Side-chain changes in a minibinder against a tick MD-2-related protein

The starting design is a 74-residue minibinder that rests two helices and the loop between them against an MD-2-related lipid-recognition domain-containing protein from ticks (Ixodoidea). All structures and binding effects here are predicted from computer-built complexes, not measured.

Target sequence: MESRCQLLLAALMLSTVACAVGDWPRCASPDGTIVSFHVDGCKEPDICVLKKGTEANVTIVFKSNVASNGVTVKVHGLIHKVPLPFPLPQSDACQCGVACPIKAGASYTYRGSFPVRPSYPSLSLDVKWELLDDNGNDLTCQLIPIQIES

Starting binder: SLEGFTPEELEFIKTFKEEVVDNPGKFSLEENLDILRAIYSLMSEENKEKFRELVPEESKESELLEEMYKEVFQ

Co-folded model of the target and the binder:
């Protein structure tokens, strides 16, 4: 009875840890922390299905550990771990809701869009969404599982 | 010639060479085709044909790349 209860509790704890791992993975961001990451029409931990010819809207709330005069956004698609840059309409996050210069210890909200061009291939990939400070270090780094569909 | 490509396009070409051309056993054929198709789709329209012409030049010593060219561009 007690051993079975402990095994069930351990299995439940492992399941709850696996459920916590059910969030979209984050990559290293030494100069800041993501408070929240949102893509319109998508829900963690689901694969984010995007249709060609549409735009995906991204909102990032983050806390900076550093001062920086600027913030740059970079987006890559990881196709079998090969990083391919995805062009954005605006790569200056200071024009995307971030009140630059940023200060250590303050929180900011970035809002951007990811256009899904009709020419993009129909495949599954991870998208890496980064906000970078003046030194090229990550303030945020998020991986998003994406499937591009017609 | 690599003249006329944007900096991002040059990075795509460099990545393709390093990950696919120089490492023919790293990925499956289907994976390599997905990489090539993605890179091609990300080229500007004016540079698509120029990139298409580079693939045969890089494939001279690779049966894998010759096969990939036929599958994507034929």
């Amino acid at each position: 009875m007690e051993s079975r209860c402990q095994l069930l509790l351990a299995a439940l704890m492992l399941s709850t840890v696996a459920c916590a791992v059910g969030d979209w993975p984050r990559c290293a961001s030494p100069d800041g922390t993501i408070v929240s990451f949102h893509v319109d029409g998508c829900k963690e931990p689901d694969i984010c299905v995007l249709k060609k010819g549409t735009e995906a809207n991204v909102t990032i709330v983050f806390k900076s550990n550093v001062a920086s005069n600027g913030v740059t956004v970079k987006v890559h698609g990881l196709i079998h771990k090969v990083p391919l840059p995805f062009p954005l309409p605006q790569s200056d996050a200071c024009q995307c809701g971030v009140a630059c210069p940023i200060k250590a210890g303050a929180s900011y909200t970035y809002r951007g869009s990811f256009p899904v061009r009709p020419s993009y291939p129909s495949l599954s990939l991870d998208v890496k969404w980064e906000l970078l400070d003046d030194n090229g270090n990550d303030l945020t780094c998020q991986l998003i599982p994406i499937q591009i569909e017609s | 010639s690599l003249e006329g490509f944007t900096p991002e396009e040059l990075e795509f070409i460099k990545t393709f060479k390093e990950e696919v051309v120089d490492n023919p056993g790293k990925f499956s054929l289907e994976e390599n085709l997905d990489i090539l198709r993605a890179i091609y789709s990300l080229m500007s329209e004016e540079n698509k044909e120029k990139f298409r012409e580079l693939v045969p030049e890089e494939s001279k010593e690779s049966e894998l790349l010759e096969e990939m060219y036929k599958e994507v561009f034929q």

On the binder's first helix, F12 meets target L84 and E19 meets target V82, which the binder's loop residue F27 also touches. On the second helix, E31 and D34 lie against target H80, while I35, A38, I39, S41 and L42 meet target V82, I79, L84, P121 and Y120, respectively. Every change below is made in the binder, and each variant is built on and compared with the best design so far.

F27 leans on target V82. Would you estimate that F27->W strengthens, weakens or preserves binding? It preserves it, by this estimate. Tryptophan reaches target K81 as well as V82, but the wider contact brings no evident gain, and F27 stays.

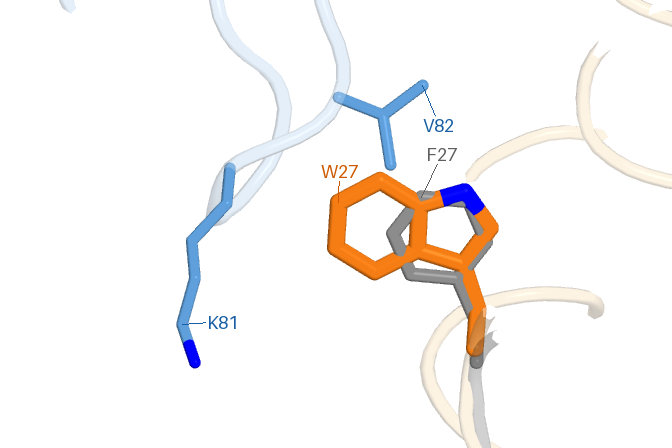
F27->W beside target K81 and V82, with the old binder laid onto the new pose, the old side chain gray, the new one orange and target residues blue. Only one of the repeated predictions is pictured each time, with dashes for its possible hydrogen bonds; the discussion ignores those that don't recur across predictions.

A38, on the second helix, touches target I79. Does the A38->V variant hold the target more tightly? Seemingly yes, with a large predicted gain, and it becomes the best design so far. Valine contacts target I79, L84, F86 and P121, suggesting that it fills a hydrophobic hollow that alanine leaves partly empty. Binder D34 and R37 also gain contacts with target L123 and P121, respectively, and binder S41 gains a backbone hydrogen bond to target R117.

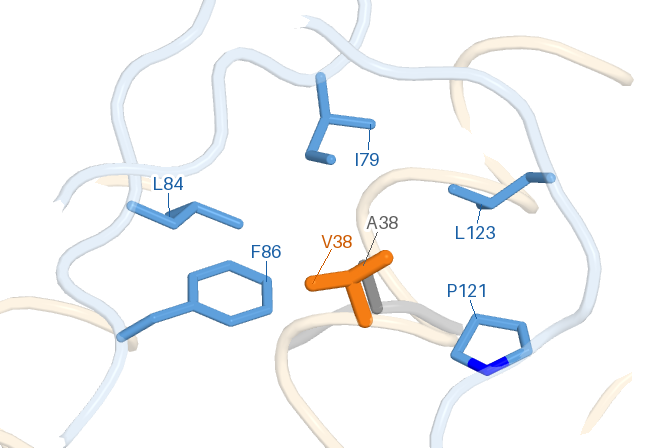
A38->V among target I79, L84, F86, P121 and L123.

F12 now rests against target P85. How does F12->V compare with the best design so far? It probably outperforms it, and the change is kept. Valine still meets P85, and binder L42 gains contact with target L84. The smaller side chain may let the helices settle more comfortably against this strand.

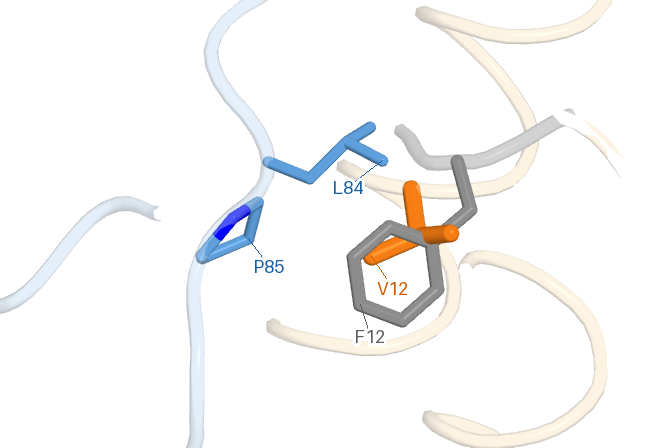
F12->V beside target L84 and P85.

E31, on the second helix, lies against target H80. Does E31->F make the binder stick better? No, predicted binding gets worse, so E31 stays. Phenylalanine also touches H80, but binder F27 loses its contact there. A carboxylate may suit this histidine's surroundings better than a bulky ring does.

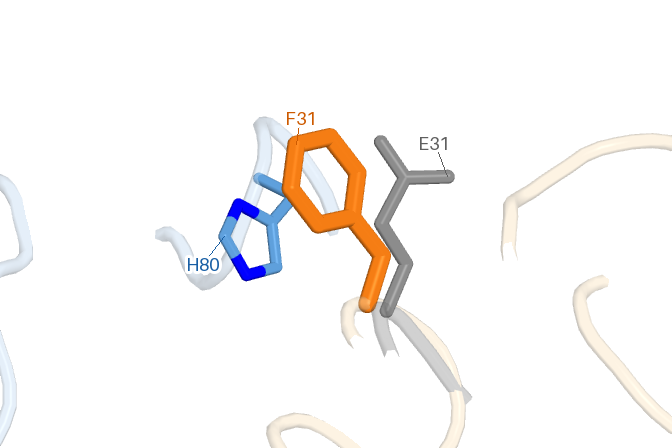
E31->F beside target H80.

T15, on the first helix, touches target L84. Is T15->W likely to strengthen, weaken or preserve binding? It weakens it greatly, by this estimate, and is dropped. Tryptophan spreads over target V82, L84 and P85, but binder E11 and E19 lose target P85 and V82, respectively, and binder S41 loses its hydrogen bond to target R117. The large ring probably makes its own contacts by pushing others apart.

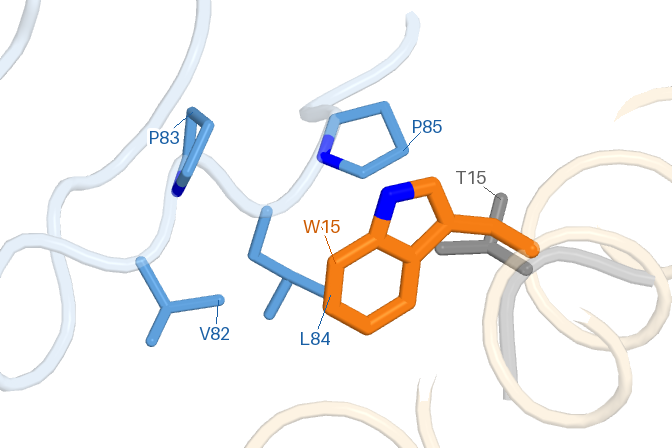
T15->W near target V82, P83, L84 and P85, with the old binder laid onto the new pose.

E8, on the first helix, only grazes target P85, while I39 rests on target L84. Does the E8->L/I39->A variant grip more tightly? Seemingly yes, in the prediction, and both changes are carried forward. L8 lies along target P85, F86 and P87, whereas A39 hardly reaches L84. Leucine plausibly suits that nonpolar stretch, and alanine may relieve crowding, but neither change is tested alone, so neither can take the credit.

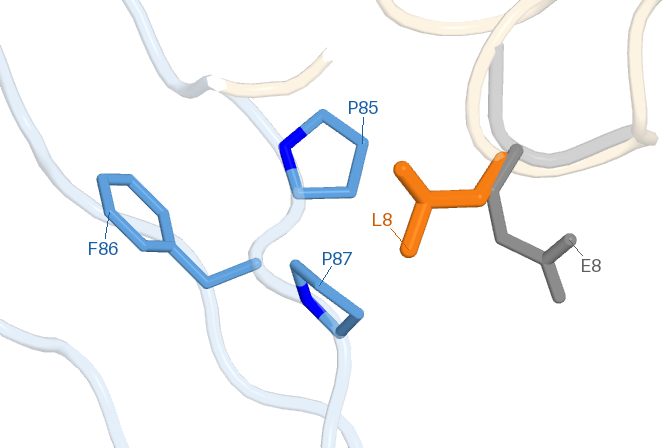
E8->L beside target P85, F86 and P87.

With L8 spanning target P85, F86 and P87, how does L8->I measure up to the best design so far? It probably matches it, and L8 remains. Isoleucine keeps P85 and P87 but misses F86, which suggests that this particular contact is dispensable.

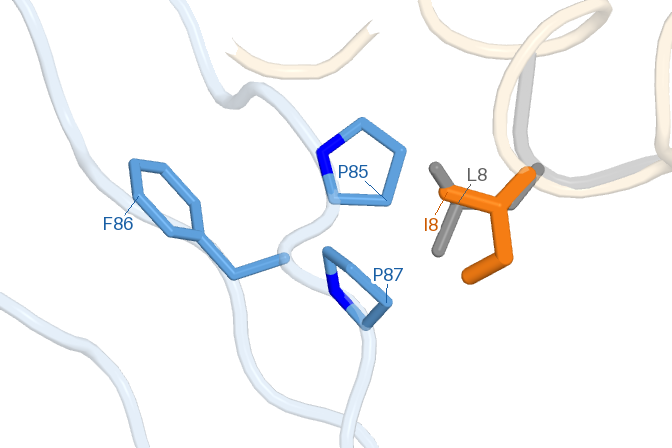
L8->I beside target P85, F86 and P87.

L42 nestles against target L84, F86 and Y120 and makes a backbone hydrogen bond to target R117. In your view, does L42->G help the binder stick? No, it is expected to worsen binding, so leucine stays. Glycine keeps the hydrogen bond but none of the side-chain contacts, and binder L8 loses target F86. The backbone bond apparently cannot make up for the missing hydrophobic bulk.

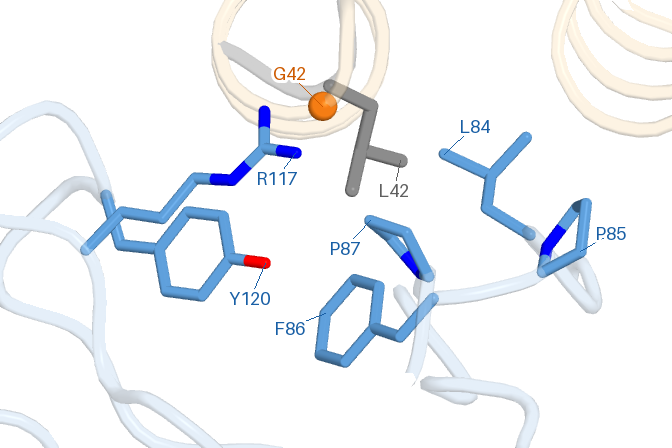
L42->G among target L84, P85, F86, P87, R117 and Y120.

R37, on the second helix, lies against target P121. What is your estimate for R37->W: stronger, weaker or similar binding? Similar, as computed, and R37 is retained. Tryptophan meets the same proline and nothing new, so its ring seems to offer no more than arginine's long chain.

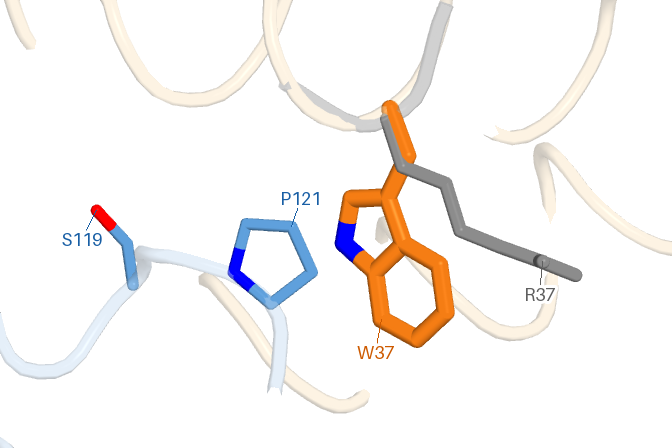
R37->W near target S119 and P121.

I35 now contacts target I79. Does the I35->Q variant hold on more firmly? Seemingly not; its modelled grip stays similar, and I35 is kept. Glutamine touches target I79 and V82 and hydrogen-bonds to the I79 backbone. Binder T15 gains target P83, while binder F27 loses target H80. The new bond may only repay the cost of taking a polar group out of water.

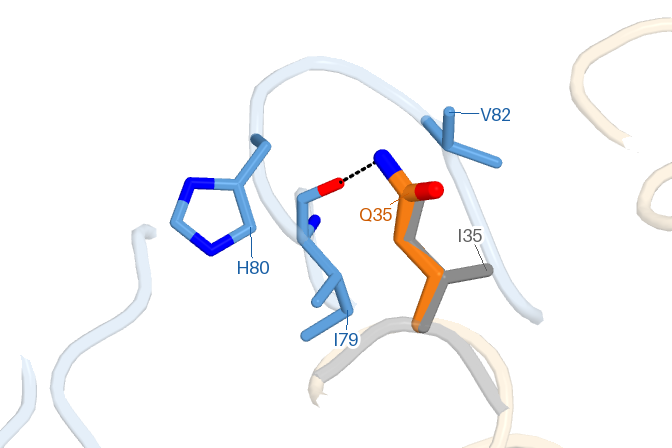
I35->Q beside target I79, H80 and V82.

S41 touches target Y120, L42 touches target L84, F86 and Y120, and both make backbone hydrogen bonds to target R117. How does S41->Q/L42->D fare against the best design so far? It probably falls far short, and neither change is kept. Q41 hydrogen-bonds to target S119 and touches Y120. D42 forms a salt bridge with R117, hydrogen-bonds to Y120 and touches target P87. However, leucine's contacts with L84 and F86 vanish, and binder L8 and V38 lose target F86 and L123, respectively. The polar bonds seem a poor trade for hydrophobic packing, though the effects of the two changes cannot be separated.

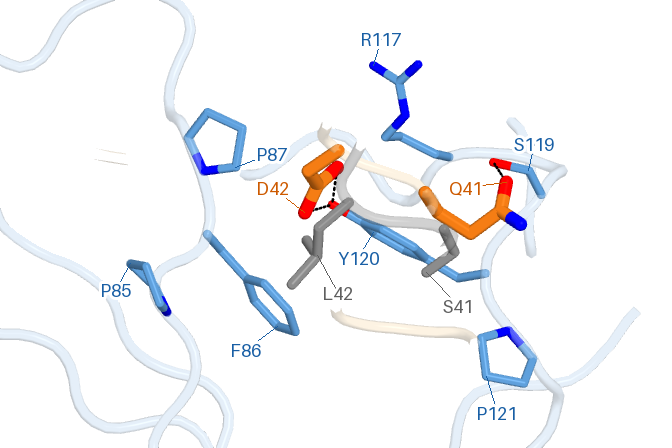
S41->Q/L42->D among target P85, F86, P87, R117, S119, Y120 and P121.

R37 still rests on target P121. Would R37->M make the binder stick better? No, predicted binding stays roughly where it was, and arginine remains. Methionine only brushes P121, suggesting that little depends on this contact.

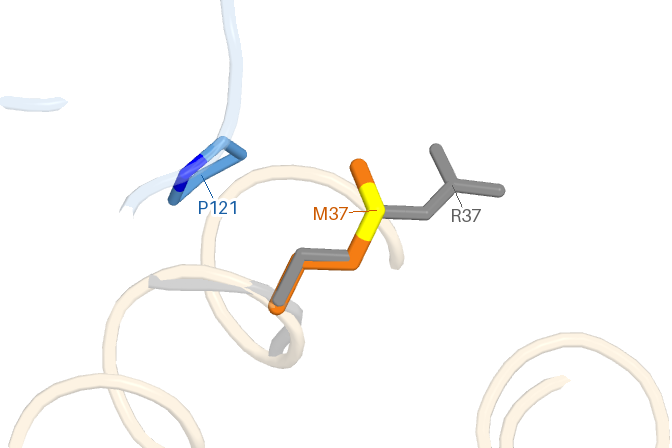
R37->M beside target P121.

P56, on the third helix, has no lasting contact with the target. Do you expect P56->L to strengthen, weaken or preserve binding? It strengthens it, by this estimate, and the variant becomes the best design so far. Leucine makes no consistent target contact either, so the contacts do not explain the gain. An effect on the binder's own fold is possible, since leucine generally suits helices better than proline.

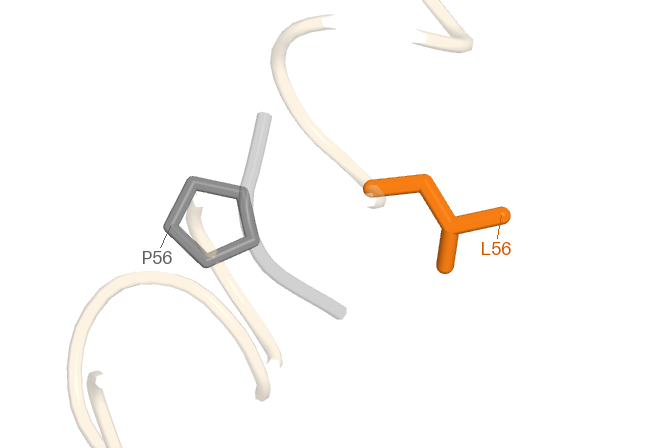
P56->L, with no target residue close enough to be drawn.

F27 now sits against target H80 and V82. Does the F27->R variant take a tighter hold? Seemingly not; its predicted grip is similar, and F27 stays. Arginine trades those contacts for a hydrogen bond to the H80 backbone, while binder I35 picks up V82. The gains and losses may cancel.

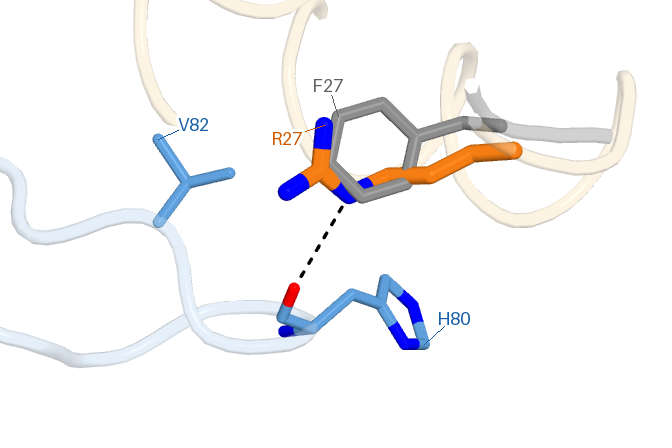
F27->R beside target H80 and V82.

V12 touches target P85. How would you rate V12->T against the best design so far? It probably performs about equally, so valine is retained. Threonine only skims target L84 and P85. As the two residues are alike in shape, and valine outperforms phenylalanine, modest size may matter more here than close contact.

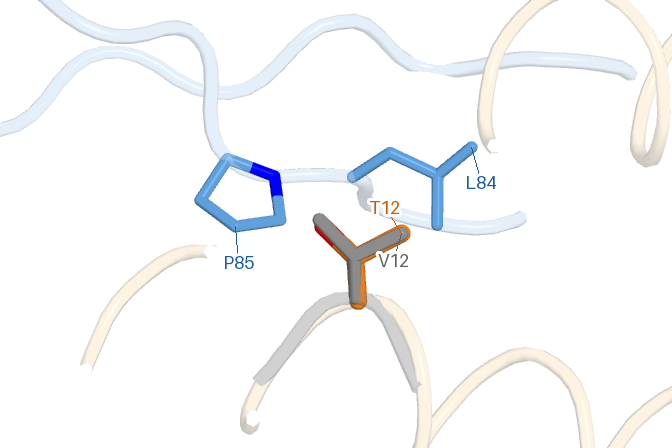
V12->T beside target L84 and P85.

With F27 resting on target H80 and V82, does F27->K improve binding? No, computed binding is about unchanged, and the change is not adopted. Lysine touches both residues and hydrogen-bonds to the H80 backbone, and binder I35 gains V82. This loop position appears to accept aromatic and long, positively charged side chains equally well.

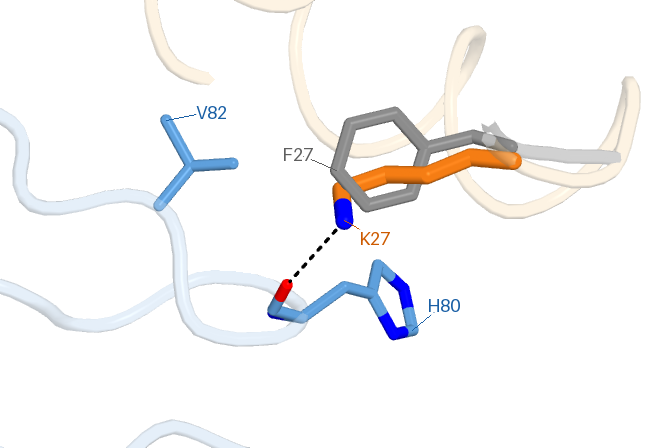
F27->K beside target H80 and V82.

The best design overall carries E8->L/F12->V/A38->V/I39->A/P56->L. It is predicted to bind far better than the starting design, and its interface is modelled with confidence.

Final binder: SLEGFTPLELEVIKTFKEEVVDNPGKFSLEENLDILRVAYSLMSEENKEKFRELVLEESKESELLEEMYKEVFQ

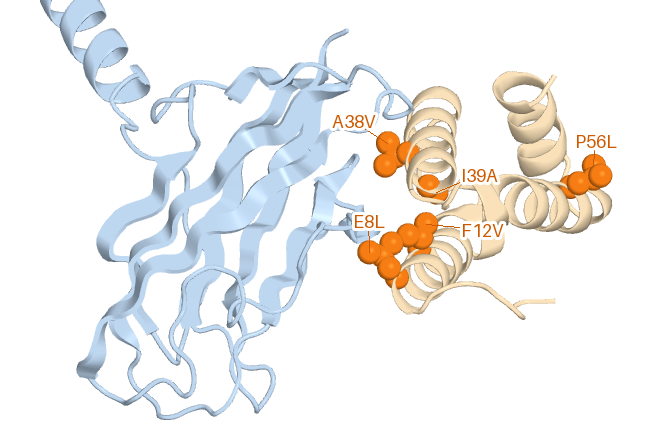
The whole final complex, with the target pale blue, the binder pale orange and side chains that differ from the start as orange spheres.

The predictions favor a binder that covers the target's nonpolar surface around I79, L84, F86, Y120, P121 and L123 with well-fitted aliphatic side chains. Binder positions 38 and 42 appear to carry this interface, with valine preferred to alanine at 38 and leucine to glycine at 42. Around them, binder residues 41 to 43 make backbone hydrogen bonds to target R117, and binder E11 and D34 hydrogen-bond to target H76 and H80, respectively. Also favored are a compact residue at binder position 12, leucine or isoleucine at 8 together with alanine at 39, and leucine at 56, away from the interface.

Binder positions 27, 35 and 37 tolerate the alternatives tried, with no predicted reward for extra contacts or hydrogen bonds. The predictions argue against bulky aromatic rings at 15 and 31, against removing the side chain at 42, and against exchanging hydrophobic packing for polar bonds at the end of the second helix.